Designing an antibody Fv against a DUF1806 protein

The target was a DUF1806 domain-containing protein from Bacillales: MKPIVKDAVQQSLEQFLNQPVYIHLETTTGAYSAHRDPNNMTVVAYIRNAKVKYSQAKIKGQGPFRVGLKSEDGWIYAEGLTDFTIDENGALLLAGYLPGGKLAISLQISTDPFPV

The starting Fv, with heavy (H:) and light (L:) chains each numbered sequentially, was: VH: EVQLQQSGPELVQPGASVKISCKTSGYSFTVKLIHWVKQSHGKSLEWIGGIDVKKLTTSYKQSFKDKATLTVDKSSSTAYMELNSLTSEDSAVYYCATLHFNYWGQGTLVTVSA VL: DILLTQSPAILSVSPGERVSFSCRASQSVESFLHWFQQRINGSPRLLIEYAYLRESGIPSRFSGSGSGTDFTLTINSVESEDIADYYCQQDRFLPLTFGSGTKLEIK

Predicted starting complex, target first:
Amino acid sequence: MKPIVKDAVQQSLEQFLNQPVYIHLETTTGAYSAHRDPNNMTVVAYIRNAKVKYSQAKIKGQGPFRVGLKSEDGWIYAEGLTDFTIDENGALLLAGYLPGGKLAISLQISTDPFPV
Amino acid sequence: EVQLQQSGPELVQPGASVKISCKTSGYSFTVKLIHWVKQSHGKSLEWIGGIDVKKLTTSYKQSFKDKATLTVDKSSSTAYMELNSLTSEDSAVYYCATLHFNYWGQGTLVTVSA
Amino acid sequence: DILLTQSPAILSVSPGERVSFSCRASQSVESFLHWFQQRINGSPRLLIEYAYLRESGIPSRFSGSGSGTDFTLTINSVESEDIADYYCQQDRFLPLTFGSGTKLEIK
């Protein structure tokens, strides 16, 4: 993972427009918060390999960043993004790390399903 | 880690064709795209084109559209470039590289006899 | 096609000196400018992605800067192993293009 280059992420988002793609979206801030303070409620949610088609996508901010994907009937949003990679398979992998390197959010987009 | 292994050097006659292979390896690794690059002796790098390994779609620099043909054999994880109607101007080292140019083959020297 | 003009064609410096390589694009390539090193008889090696992101395993003496049309690669303190040709490359527009190259020599 490397620090987000806004232009590179925007270009990658646009390469996935108007075709079926697989989404991984995960938040772990609840799990991290509960580990540090056992009195906090743990909230974890994720989607793995949801197949979507989006017609618009934007990355906004100056760090941390937010990404929005517009589908026919809704939106997918991820905020707090700090890092990215475009892997050798061409998948866009976005992550948000807290200070100290703990993962808080992940948004991944691929034309292939992610490993289960 | 990704490794790209190219076929060995070629010495060919003018007017002939040559087919260069680029084998990718990595146990659980797949590559999206293979680029091909030409480097004439003592000169800069020139992008020839690329092939999407999954869709089998190609793009070429205009000057190479009638010179080079890019193909892939998925079963052997091998990309190929065929150069036709060879002239002395085609004498060069030819490289394959991955999508981000972070992995390169060792290069294949093609020498078209004078 | 995007023309990448590198200057100078040859840099000749003493060990330990700071050296800078220039790359100018004929039109804006935004941040889509990358730097490569090629030692004699070697394959190109990616040094810097997206104008300033150093690749894993690249020594910290290498850095990159710029955006749009004007880009710079800098070696803070040149070492003898840095003798090589250096190329910029853009991937904002097809066809992909490489710069003319700058040869680094050590006096």

All structures and outcomes were computed, not measured, with each effect judged by comparing predicted interfaces.

Binding to the target was first examined for H:K32L, H:L99F and L:L53N together, and the prediction was a large loss relative to the starting design, which remained the reference. H:K32 had lain against target N89 and shared a backbone hydrogen bond with E88, H:L99 had grazed E88, and L:L53 had rested on target K2 and V5. The variant could not be placed reliably, leaving the cause unclear.

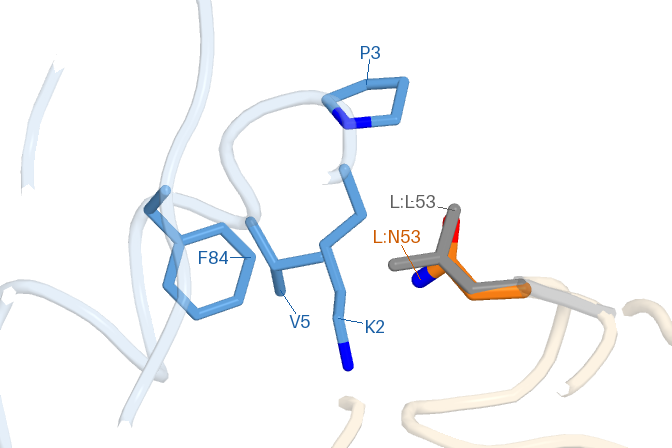
L:L53N overlaid on the earlier pose, with the old side chain gray, the new one orange and target K2, P3, V5 and F84 blue. Only one of the repeated predictions is pictured each time, with dashes for its possible hydrogen bonds; the text counts only contacts that most of the models share.

The bottom line on H:L33I with L:Y52K was improved predicted binding. L:Y52, in CDR-L2, had brushed target I4 and V5, whereas neither new residue made steady contact. L:E30 settled against target D7, but the contacts did not explain the gain. This variant became the reference.

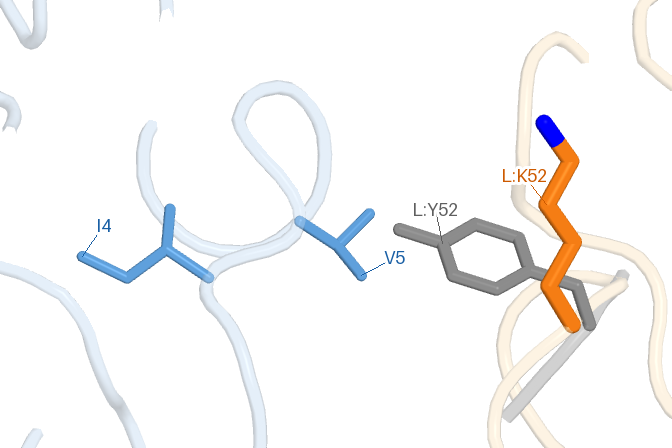
L:Y52K with target I4 and V5.

With H:T98S, H:L99F and H:H100N in place, modelled binding was far weaker than for the reference. These CDR-H3 replacements removed hydrogen bonds from H:T98 to target E88 and from H:H100 to the I86 backbone. The phenylalanine pressed against D87 and E88, and its bulk may have pushed its neighbours out of reach.

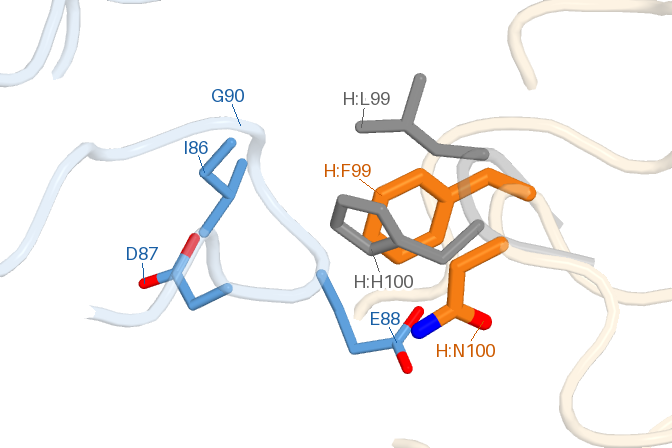
H:L99F and H:H100N with target I86, D87, E88 and G90.

For H:T30I, H:K54P and L:E30L, the computed result was a large loss. Proline in CDR-H2 gave up the lysine's salt bridge with target D112 and hydrogen bond to N89. The backbone bond from H:T30 to N89 also went, as did the H:T98 bond to E88. Leucine removed a negative charge beside target D7, but any benefit was apparently outweighed.

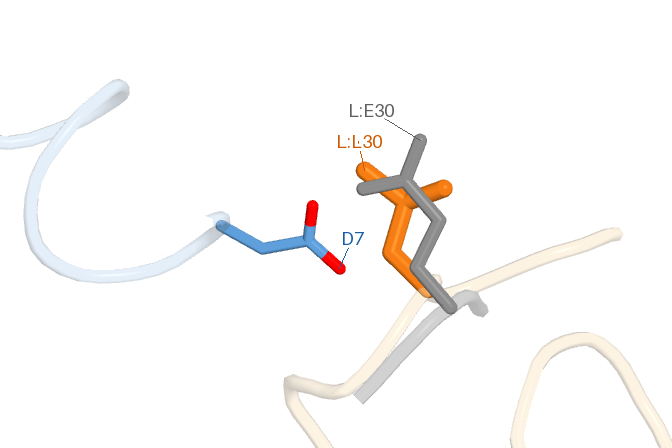
L:E30L with target D7.

The verdict on H:T98S, H:H100N and L:D91N was improved predicted binding, and the variant became the reference. H:S98 kept the hydrogen bond to target E88 and H:N100 the one to the I86 backbone, while the backbones of H:L99 and H:N100 now bonded to E88 too. Backbone NH groups suit a carboxylate, which plausibly offset the lost bonds from H:K54 to N89 and H:N102 to E88. L:N91, like the aspartate, only skimmed target Q11. The same heavy-chain pair had fared badly alongside H:L99F, casting suspicion on that ring, although L:D91N also differed.

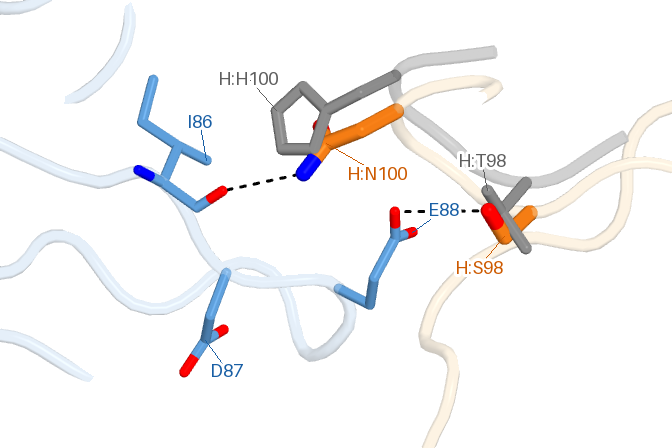
H:H100N and H:T98S with target I86, D87 and E88.

With H:S98D, H:N100L and L:Y50G, binding was expected to be far weaker, and no dependable pose emerged. Aspartate put a negative charge where serine had bonded to target E88, leucine lacked a hydrogen-bonding side chain, and glycine removed the ring covering target V5, A8 and F84. Any of these could have hurt.

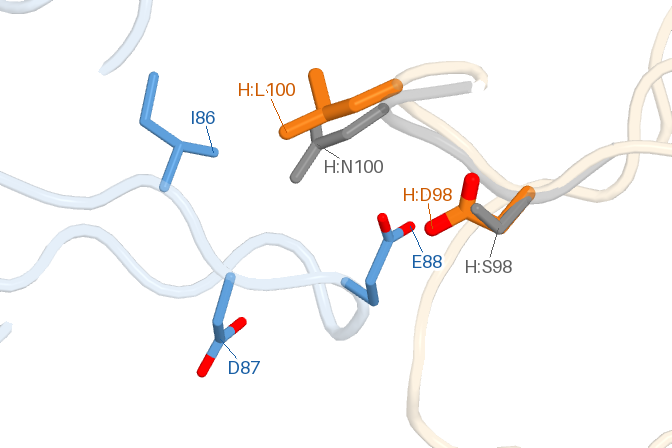
H:N100L and H:S98D overlaid on the earlier pose, with target I86, D87 and E88.

Examining H:K32R, L:S31M and L:F32Y gave a large predicted loss. In CDR-L1, L:S31 had hydrogen-bonded to target D7, a role methionine fills poorly, and L:F32 had lain across D7, A8 and Q11. The other replacements were conservative, but with the pose uncertain they could not be cleared.

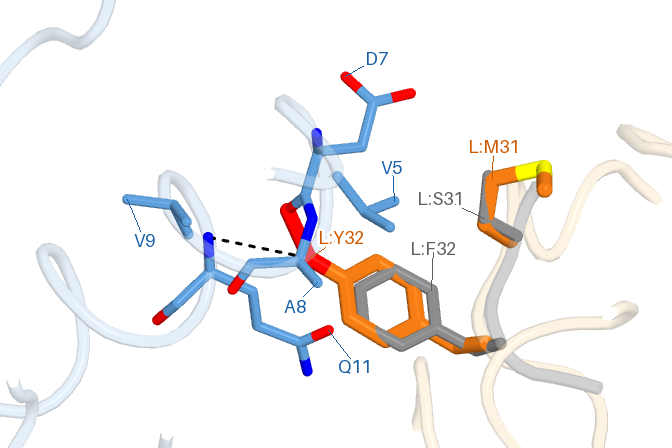
L:F32Y and L:S31M with target V5, D7, A8, V9 and Q11.

The bottom line on H:N100D, L:L53Q and L:R92L was much poorer modelled binding, without a trustworthy pose. Aspartate lacked the amide donor of H:N100 and may have repelled target E88. Glutamine made a polar site of L:L53, which had touched target K2, V5 and F84. L:R92 had only grazed Q11.

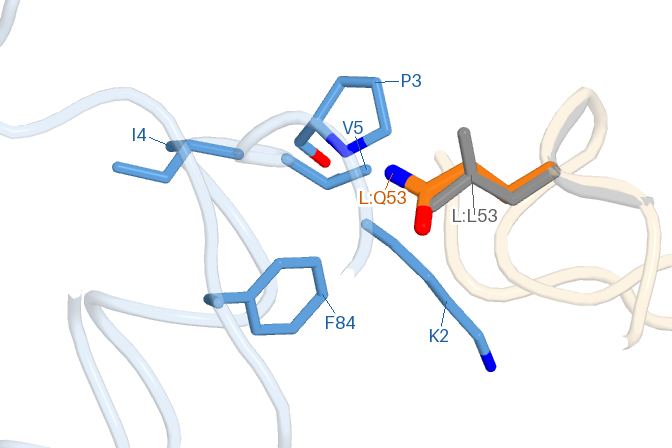
L:L53Q overlaid on the earlier pose, with target K2, P3, I4, V5 and F84.

With H:V31L, H:L99I and L:S31A in place, computed binding was far weaker. Both new heavy-chain residues leaned on target E88, and the H:N102 bond to it returned, but the backbone bonds from H:L99 and H:N100 disappeared. Branching near the backbone in isoleucine may have distorted the loop. Alanine also forfeited the hydrogen bond to target D7.

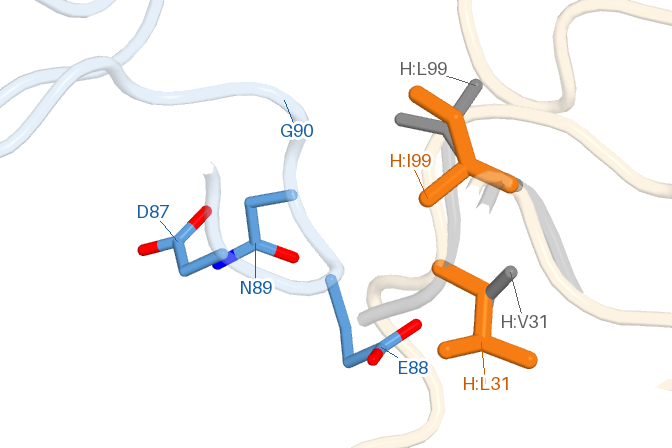
H:L99I and H:V31L with target D87, E88, N89 and G90.

For H:T30M, H:K54Y and H:L99Y, the prediction was a large loss, with no reliable placement. The original residues had bonded to target N89, D112 and E88, respectively. Tyrosine could not reproduce the salt bridge of H:K54, and a ring replacing H:L99 may again have crowded CDR-H3.

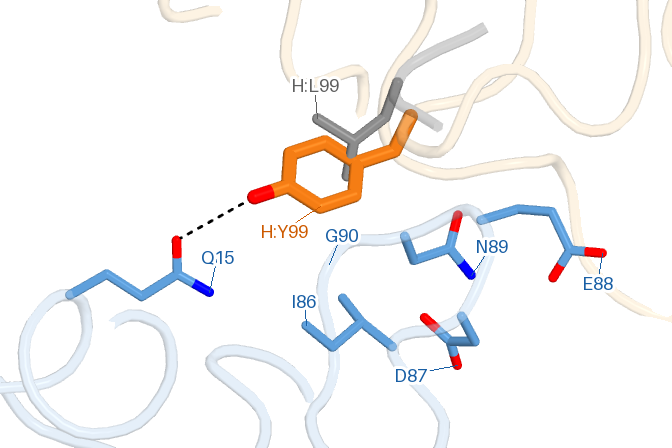
H:L99Y with target Q15, I86, D87, E88, N89 and G90.

The verdict on H:V31L, L:E30W and L:R92S was much poorer predicted binding. H:V31 and L:R92 had been marginal to target E88 and Q11, and L:E30 had sat against the like-charged D7. Tryptophan may have been too large there, but the pose was too uncertain to tell.

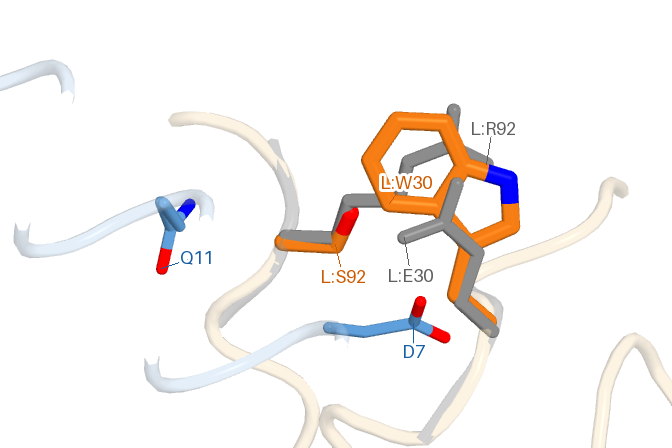
L:E30W and L:R92S with target D7 and Q11.

With H:S98N, H:Y103R and L:F32N, modelled binding was far weaker. H:N98 still bonded to target E88, but the neighbouring backbone bonds vanished. Despite its complementary charge, arginine only brushed E88, where the tyrosine had rested firmly. L:N32 traded the ring's broad contact with the target helix for a hydrogen bond to Q11.

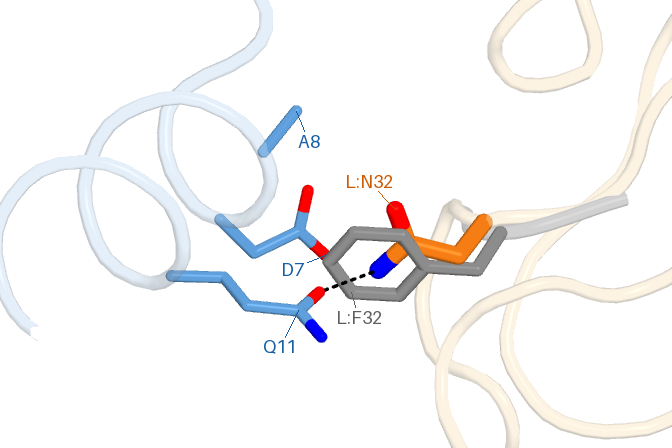
L:F32N with target D7, A8 and Q11.

Examining H:F29M, L:F32V and L:Y50F yielded a large computed loss. Methionine lost the contact with target E88, while L:F50 still covered V5, A8 and F84. Valine reached Q11 but not D7 or A8, making reduced helix coverage a plausible cause, despite a new backbone bond from L:N91 to Q11.

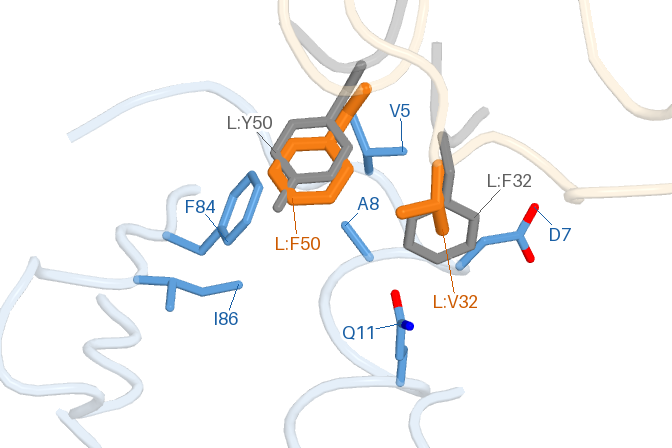
L:Y50F and L:F32V with target V5, D7, A8, Q11, F84 and I86.

The bottom line on H:F29S, H:D52E and L:A51G was improved predicted binding, making this variant the reference. None of the new residues touched the target steadily, so the contact of H:F29 with E88 appeared dispensable. L:E30 stopped pressing on target D7 but stayed nearby. The contacts offered no clear explanation for the gain.

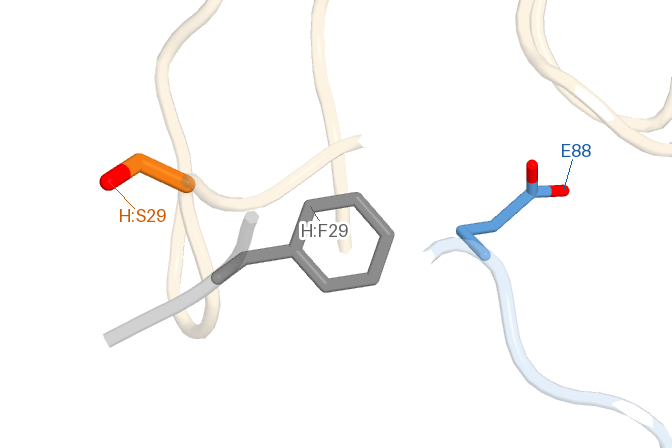
H:F29S with target E88.

With H:L99I, H:Y103K and L:E49I in place, expected binding was weaker. Isoleucine in CDR-H3 again coincided with losing the backbone bonds to target E88, and lysine scarcely reached that residue. In the framework, L:I49 touched target K2 but could not keep the glutamate's salt bridge. A new backbone bond from L:R54 to K2 apparently did not compensate.

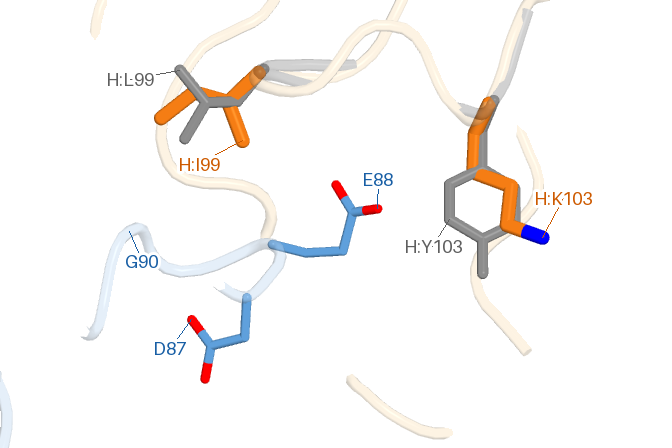
H:L99I and H:Y103K with target D87, E88 and G90.

For L:F32H with L:Y50W, the predicted result was a loss relative to the reference. Histidine kept contact with target D7 and hydrogen-bonded to Q11, but left A8. Tryptophan retained V5 and A8 but missed F84. Both rings seemed to fit the nonpolar surface less completely than the originals.

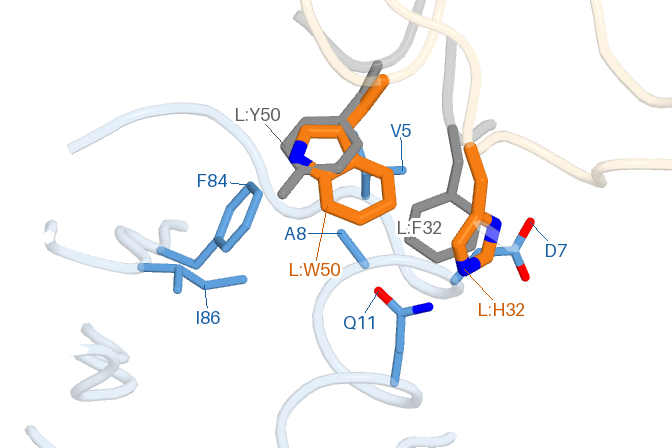
L:Y50W and L:F32H with target V5, D7, A8, Q11, F84 and I86.

The verdict on H:K54R, L:S31R and L:Y50I was much poorer modelled binding, with the pose unresolved. The arginines offered suitable charges for target D112 and D7, the partners of H:K54 and L:S31, but may have been too bulky. Isoleucine also removed the ring over target V5, A8 and F84.

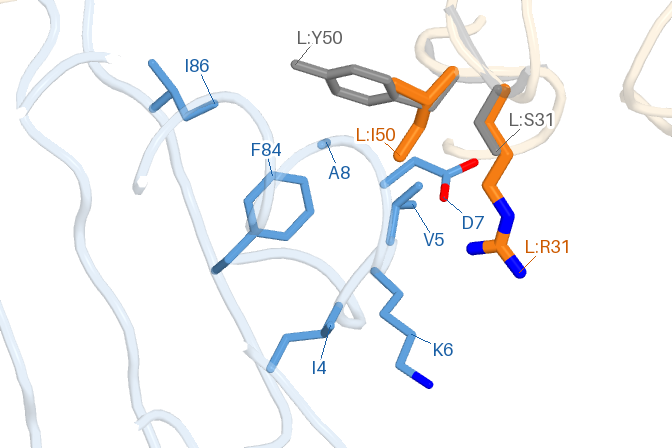
L:S31R and L:Y50I overlaid on the earlier pose, with target I4, V5, K6, D7, A8, F84 and I86.

The best design carried H:F29S, H:L33I, H:D52E, H:T98S, H:H100N, L:A51G, L:Y52K and L:D91N. It had a confidently modelled interface and was predicted to bind far better than the start: VH: EVQLQQSGPELVQPGASVKISCKTSGYSSTVKIIHWVKQSHGKSLEWIGGIEVKKLTTSYKQSFKDKATLTVDKSSSTAYMELNSLTSEDSAVYYCASLNFNYWGQGTLVTVSA VL: DILLTQSPAILSVSPGERVSFSCRASQSVESFLHWFQQRINGSPRLLIEYGKLRESGIPSRFSGSGSGTDFTLTINSVESEDIADYYCQQNRFLPLTFGSGTKLEIK

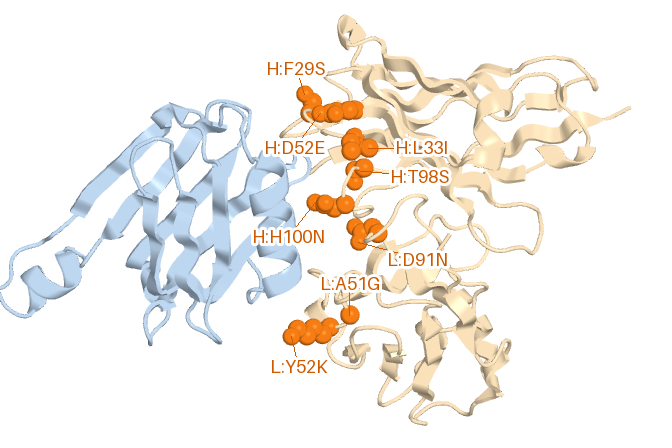
The final complex, with the target pale blue, the binder pale orange and side chains differing from the start as orange spheres.

Since replacements always came in groups, preferences at single positions remained inferences. On the heavy chain, the predictions favored surrounding target E88 with neutral hydrogen-bond donors: small H:S98, the backbone of an unchanged H:L99, and H:N100, which also bonded to the I86 backbone. H:Y103 and H:K32 supported that loop of the target, and H:K54 supplied a positive charge for D112.

On the light chain, they favored a small hydroxyl at L:S31 for target D7, phenylalanine at L:F32 across D7, A8 and Q11, and aromatic L:Y50 with nonpolar L:L53 over V5 and F84. Acidic L:E49 and L:E55 paired with target K2.

The predictions disfavored variants with acidic side chains at H:S98 or H:N100, aromatic or beta-branched ones at H:L99, or reduced nonpolar coverage by the light chain. Adding positive charge near the target's acidic residues was not enough to rescue a variant, and the computed gains came with the main hydrogen bonds and ring contacts preserved.